The site on this HEPN domain-containing protein from Pseudomonadota poses a problem of mixed chemistry. Across its helices and loops, hydrophobic side chains lie among histidines and charged groups. Burying the former pays, while taking water away from the latter can cost, and a binder has to balance the two. All structures and binding effects here are evaluated in silico, not measured.

The target sequence: MSLAALDGKARSCMGELDDHPQAFLVMARKEFDALRGMIGNPLFADEIFGFHAQQAIEKALKAWLAAQSITFPRTHDISRLLDLLEETGVDVAIFWPLVEYTVLAVQARYEAHLVDIEAPLDRAAAIADVQRLLDTVVAATEPVVVGMRKPDLL

The starting binder, a 94-residue minibinder: SKREEKLFAIKWILYDAMFEEVWNEAFDNEGGDVDALLALYAKLLKKLLGEYGSLDEFVEKIFDDVDDDDDDDDEIDEDKVAEKIEEKLRKLLQ

The binder meets the target mainly through helices 1 and 2. Each variant is built on and compared with the baseline, the best design so far.

## Variant 1: positions 9 and 20

The edits are arginine in place of Ala9 and aspartate in place of Glu20, and the predicted verdict is neutral for binding. Neither helix 1 position holds a lasting contact with the target, before or after, which probably explains the tolerance. The baseline stays.

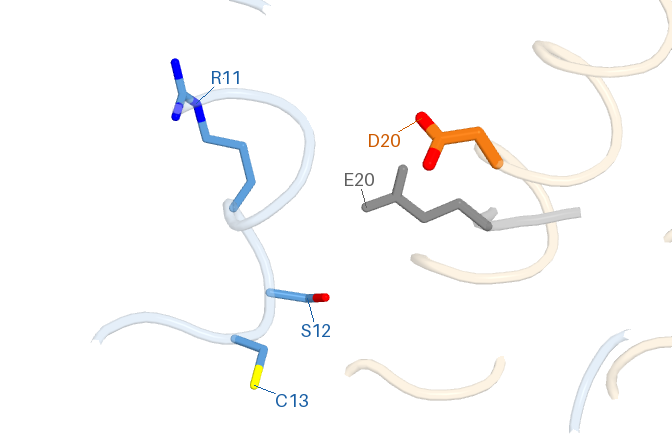
Aspartate in place of Glu20 near target Arg11, Ser12 and Cys13, with the old side chain gray, the new one orange and target residues blue. Each close-up shows one of several predicted models, with close polar atoms joined by dashes; a bond that most other predictions lack is treated as absent in the text.

## Variant 2: position 19

With asparagine in place of Phe19, the binder is predicted to underperform the baseline. The phenyl ring on helix 1 lies against target Lys30, Glu31, Ala34 and His52. Asparagine keeps His52 and hydrogen-bonds to Glu31, and the binder resettles with its Phe27 against target Lys30. The new bond apparently cannot repay the lost nonpolar coverage, and Phe19 stays.

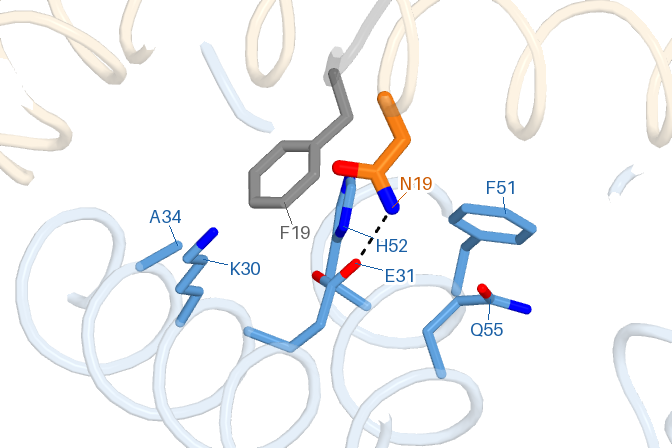
Asparagine in place of Phe19, with target Lys30, Glu31, Ala34 and His52.

## Variant 3: position 11

Carrying methionine in place of Lys11, the binder is essentially unchanged in predicted binding. This helix 1 position gives up a salt bridge to target Glu47 and instead touches target Tyr110, as does binder Leu7. Nonpolar contact may be offsetting the lost ion pair. The edit is not kept.

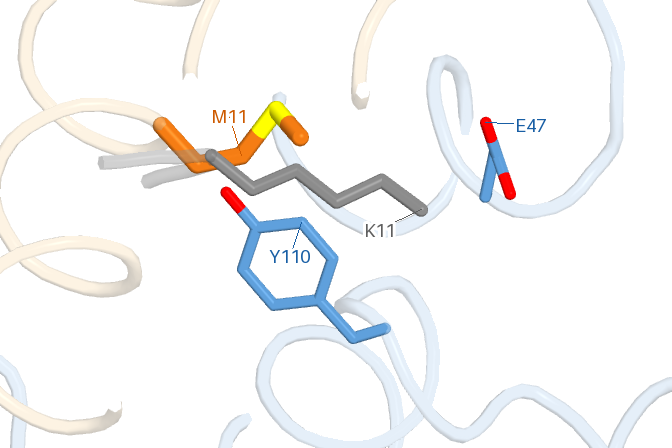
Methionine in place of Lys11, with target Glu47 and Tyr110.

## Variant 4: positions 19 and 78

The variant with aspartate in place of Phe19 and glutamine in place of Glu78 is predicted to bind far less tightly than the baseline. No reliable bound arrangement emerges, so its contacts cannot be read. Replacing a ring with a carboxylate near target Glu31 is a plausible cause, but the helix 4 edit, at a residue that touches target Lys9, may contribute. Both are dropped.

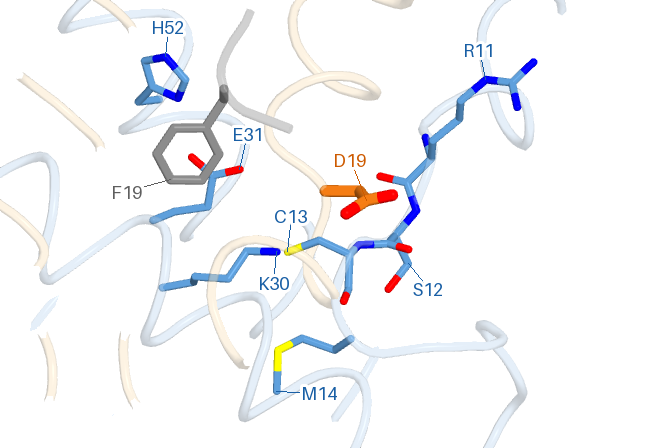
Aspartate in place of Phe19, overlaid on the baseline's pose, with target Lys30, Glu31 and His52.

## Variant 5: position 41

Should leucine be put in place of Tyr41, recognition of the target is expected to deteriorate sharply. From helix 2, the tyrosine contacts target Met38, Phe44 and His52 and hydrogen-bonds to that histidine. Leucine retains only Phe44, which binder Leu45 loses as the complex adjusts. Hydrophobicity alone seems insufficient without the ring's reach and its hydroxyl. Tyr41 stays.

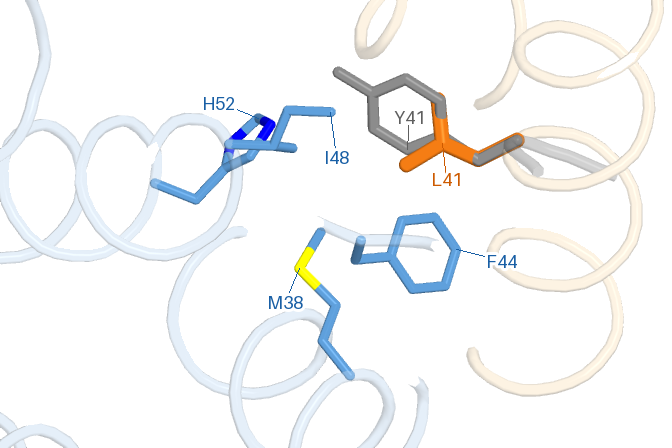
Leucine in place of Tyr41, with target Met38, Phe44, Ile48 and His52.

## Variant 6: positions 24 and 42

Methionine in place of Asn24, together with leucine in place of Ala42, yields a binder predicted to be equivalent to the baseline. On helix 1, position 24 loses a faint contact with target Cys13. On helix 2, leucine rests against target Leu43 and Phe44, which alanine only grazes, but binder Lys46 lets go of Leu43. Gains and losses may cancel, and neither edit is kept.

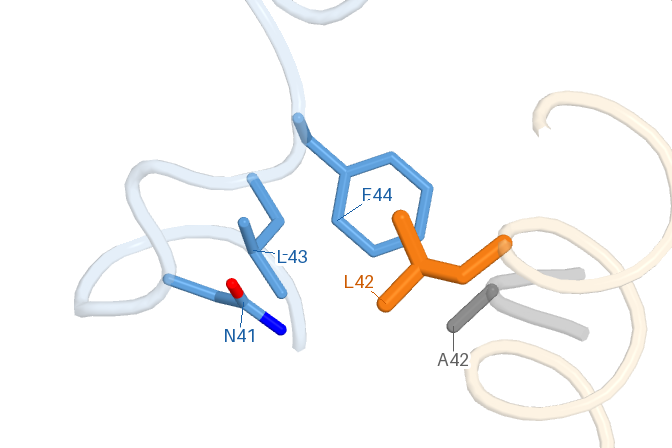
Leucine in place of Ala42, with target Asn41, Leu43 and Phe44.

## Variant 7: positions 45 and 75

Here the edits are isoleucine in place of Leu45 and phenylalanine in place of Glu75, and the computed effect on binding is neutral. Leucine on helix 2 spans target Leu43, Phe44 and Ile48, while isoleucine meets only Phe44. Position 75, in a loop, has no persistent target contact either way. The contacts do not explain why the narrower coverage costs so little. The baseline stands.

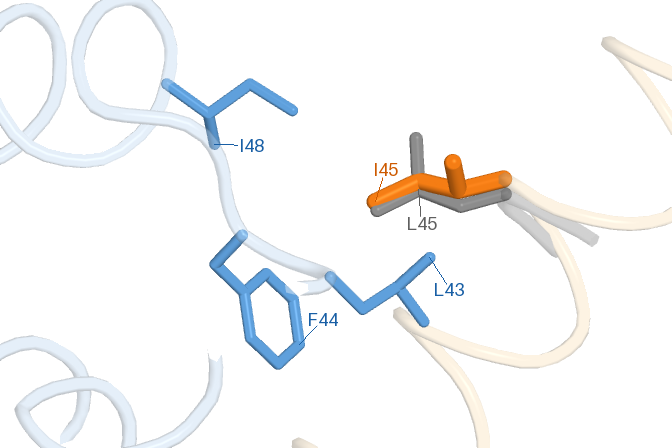
Isoleucine in place of Leu45, with target Leu43, Phe44 and Ile48.

## Variant 8: positions 19 and 86

With valine in place of Phe19 and arginine in place of Glu86, the binder is predicted to fall far short of the baseline. Valine is nonpolar but short, and merely brushes target Glu31 and His52. Arginine on helix 4 removes a salt bridge to target Arg11, and binder Trp12 loses its hydrogen bond to target His76. The blame cannot be divided between the edits, and both are discarded.

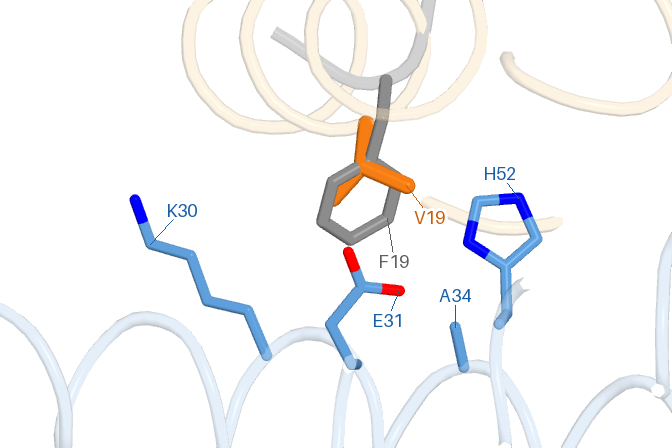
Valine in place of Phe19, with target Lys30, Glu31, Ala34 and His52.

## Variant 9: position 38

Carrying phenylalanine in place of Leu38, the binder is impaired in predicted binding. The helix 2 leucine fits against target Ala34, Gly37, Met38 and Phe44. Phenylalanine loses Ala34, and the binder sits differently. Small target residues let a helix approach closely, so a rigid ring may be too bulky here. Leu38 stays.

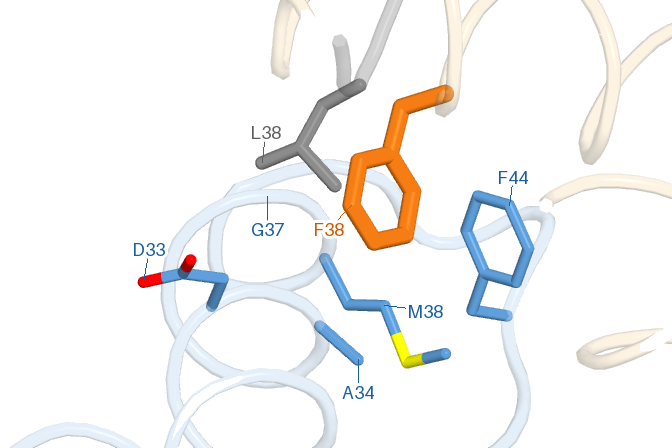
Phenylalanine in place of Leu38, with target Ala34, Gly37, Met38 and Phe44.

## Variant 10: positions 41 and 82

The variant with glutamate in place of Tyr41 and glutamine in place of Ala82 is expected to bind much less tightly than the baseline. Glutamate still touches target Phe44 and hydrogen-bonds to His52, but loses its partner Met38, and binder Leu45 again parts from Phe44. Position 82 on helix 4 loses only a slight contact with target Arg11. Although the edits are not separated, this and variant 5 suggest that position 41 needs the ring's broad surface. Neither edit is kept.

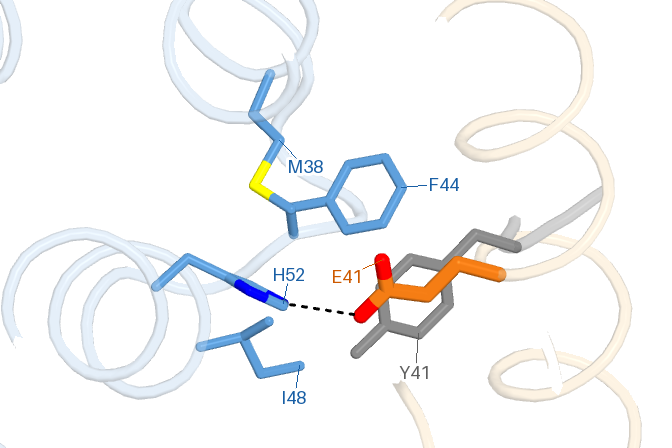
Glutamate in place of Tyr41, with target Met38, Phe44, Ile48 and His52.

## Variant 11: position 78

Should aspartate be put in place of Glu78, predicted recognition continues about as before. The shorter acid on helix 4 no longer reaches target Lys9, so that contact appears dispensable. The baseline is unchanged.

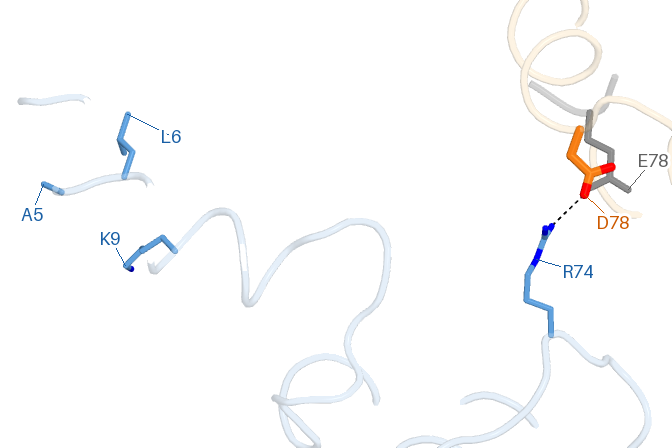
Aspartate in place of Glu78, with target Ala5, Leu6, Lys9 and Arg74.

## Variant 12: positions 4 and 16

Asparagine in place of Glu4, combined with glutamine in place of Asp16, yields a binder predicted to be tighter than the baseline. Both edits remove negative charge from helix 1. Asp16 sits close to the like-charged target Glu31, whereas neutral glutamine lies against target Phe51. Asn4 grazes target Tyr110, where the glutamate has no stable contact, and binder Phe19 slips off target Lys30. Relief of repulsion is a likely explanation, though neither edit is tested alone. Both enter the new baseline.

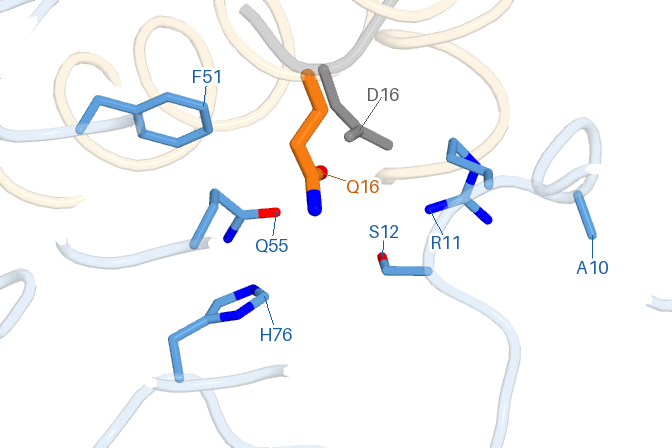
Glutamine in place of Asp16, with target Phe51, Gln55 and His76.

## Variant 13: position 19

The edit is tyrosine in place of Phe19, and the predicted verdict is destabilizing for binding. The ring still meets target Glu31 and His52 but loses Ala34. Perhaps the added hydroxyl fits poorly and displaces it. Together with the earlier variants, this suggests a need for both phenylalanine's shape and its nonpolar character. Phe19 is retained.

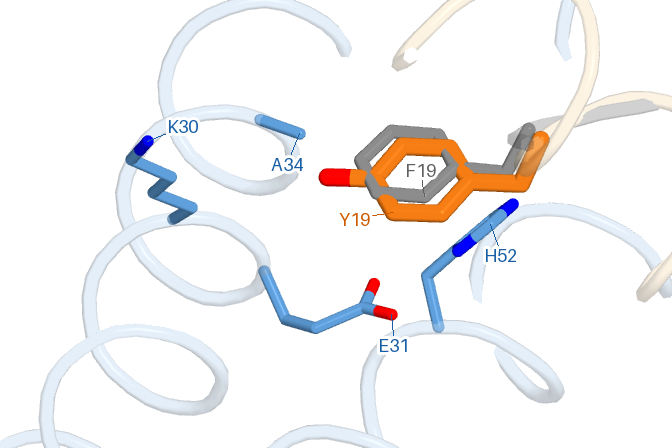
Tyrosine in place of Phe19, with target Lys30, Glu31, Ala34 and His52.

## Variant 14: position 15

With phenylalanine in place of Tyr15, the binder is predicted to outbind the baseline. This helix 1 ring keeps its contacts with target Glu47, Ile48 and Phe51 but gives up a hydrogen bond to Glu47, and the binder repositions. The contacts alone do not explain the gain. One possibility is that the bond fails to repay stripping water from the hydroxyl, or holds the ring in a poorer orientation. Phe15 joins the baseline.

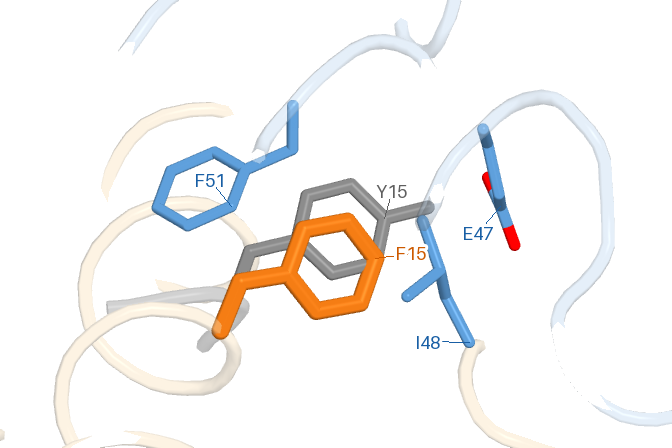
Phenylalanine in place of Tyr15, with target Glu47, Ile48 and Phe51.

## Variant 15: positions 8 and 12

Carrying glycine in place of Phe8 and histidine in place of Trp12, the binder is about unchanged in predicted binding. On helix 1, firm contact with target Val106 gives way to glancing ones with Val106, Gln107 and Tyr110. Histidine loses the tryptophan's contacts with target Gln54 and Ala105, and binder Gln16 leaves target Phe51. Yet histidine still touches Phe51 and hydrogen-bonds to target His76, which may be what matters at position 12. The edits are not adopted.

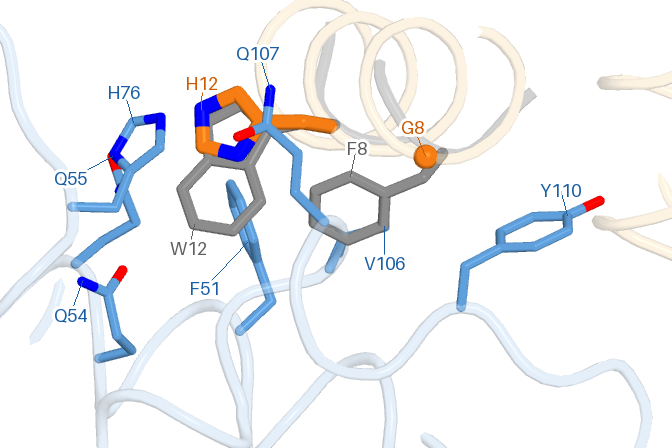
Histidine in place of Trp12 and glycine in place of Phe8, with target Phe51, Gln54, His76 and Val106.

## Variant 16: position 42

The variant with glutamate in place of Ala42 is computed to bind about as tightly as the baseline. Where alanine skims target Leu43 and Phe44, glutamate leans on Leu43 and hydrogen-bonds to target Asn41. A bond that is probably exposed to competing water may add little. Ala42 stays.

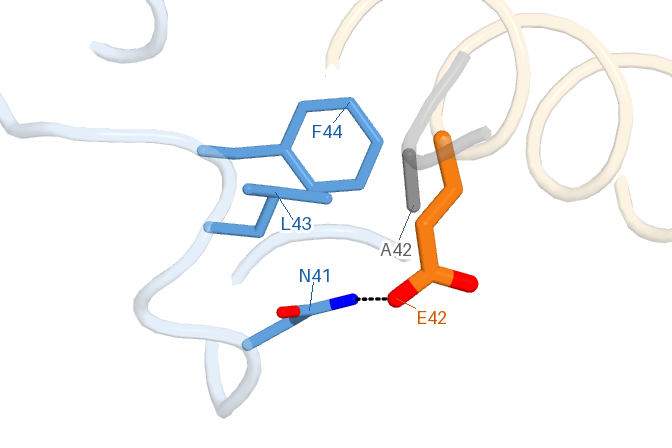
Glutamate in place of Ala42, with target Asn41, Leu43 and Phe44.

## Variant 17: positions 8 and 42

Should glycine be put in place of Phe8 and glutamate in place of Ala42, recognition is expected to remain much the same. Glycine loses target Val106 and only brushes Arg109, while glutamate contacts target Leu43, this time without the hydrogen bond. Since the glutamate is neutral alone, the Phe8 ring seems to contribute little. The baseline holds.

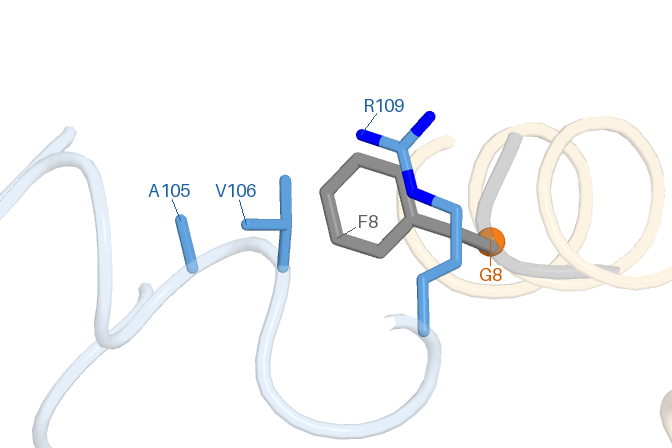
Glycine in place of Phe8, with target Ala105, Val106 and Arg109.

## Variant 18: position 45

Isoleucine in place of Leu45, applied alone, yields a binder predicted to match the baseline. It keeps target Leu43 and Phe44 but loses Ile48. As in variant 7, the contact with Phe44 survives, suggesting that either aliphatic isomer serves. Leu45 stays.

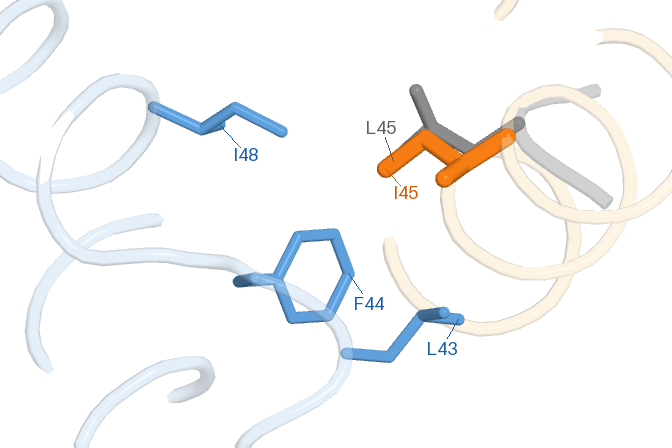
Isoleucine in place of Leu45, with target Leu43, Phe44 and Ile48.

## The resulting design

The best design overall is variant 14, which differs from the start by Asn4, Phe15 and Gln16. It is predicted to bind better than the starting binder, with a confidently modelled interface.

Its sequence: SKRNEKLFAIKWILFQAMFEEVWNEAFDNEGGDVDALLALYAKLLKKLLGEYGSLDEFVEKIFDDVDDDDDDDDEIDEDKVAEKIEEKLRKLLQ

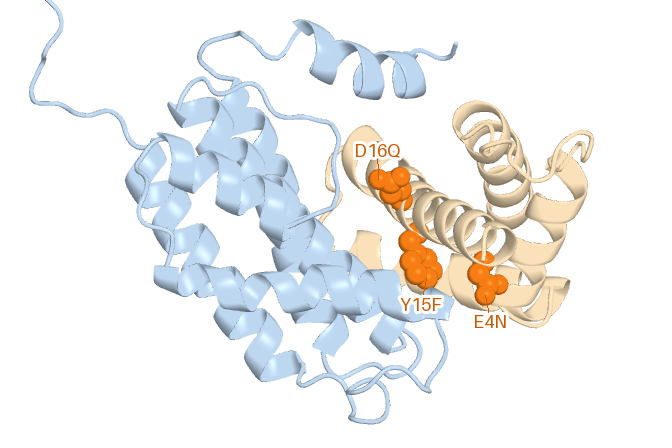
The whole final complex, with the target pale blue, the binder pale orange and the side chains that differ from the start as orange spheres.

## What this target wants

The predictions favor an interface carried by the binder's Phe19, Leu38 and Tyr41, gathered around target Ala34, Met38 and His52. Position 19 does best with a plain phenyl ring, position 38 with leucine rather than a bulkier ring, and position 41 with tyrosine, which supplies both broad contact and a hydrogen bond. At binder position 15, against target Ile48 and Phe51, phenylalanine is preferred to tyrosine. Neutral amides at binder positions 4 and 16 are favored as a pair over the original acids.

Elsewhere the predictions allow more freedom. Binder position 12 accepts tryptophan or histidine, each bonding to target His76, and position 45 accepts leucine or isoleucine. Positions 8, 11, 42 and 78 tolerate the neutral-verdict edits above without gaining from them.

The predictions argue against shrinking the rings at binder positions 19 and 41, adding polarity at 19 or bulk at 38, and probably against placing an acid near target Glu31. They also caution against valuing a hydrogen bond for its own sake: here, well-fitted nonpolar surface appears to count for more.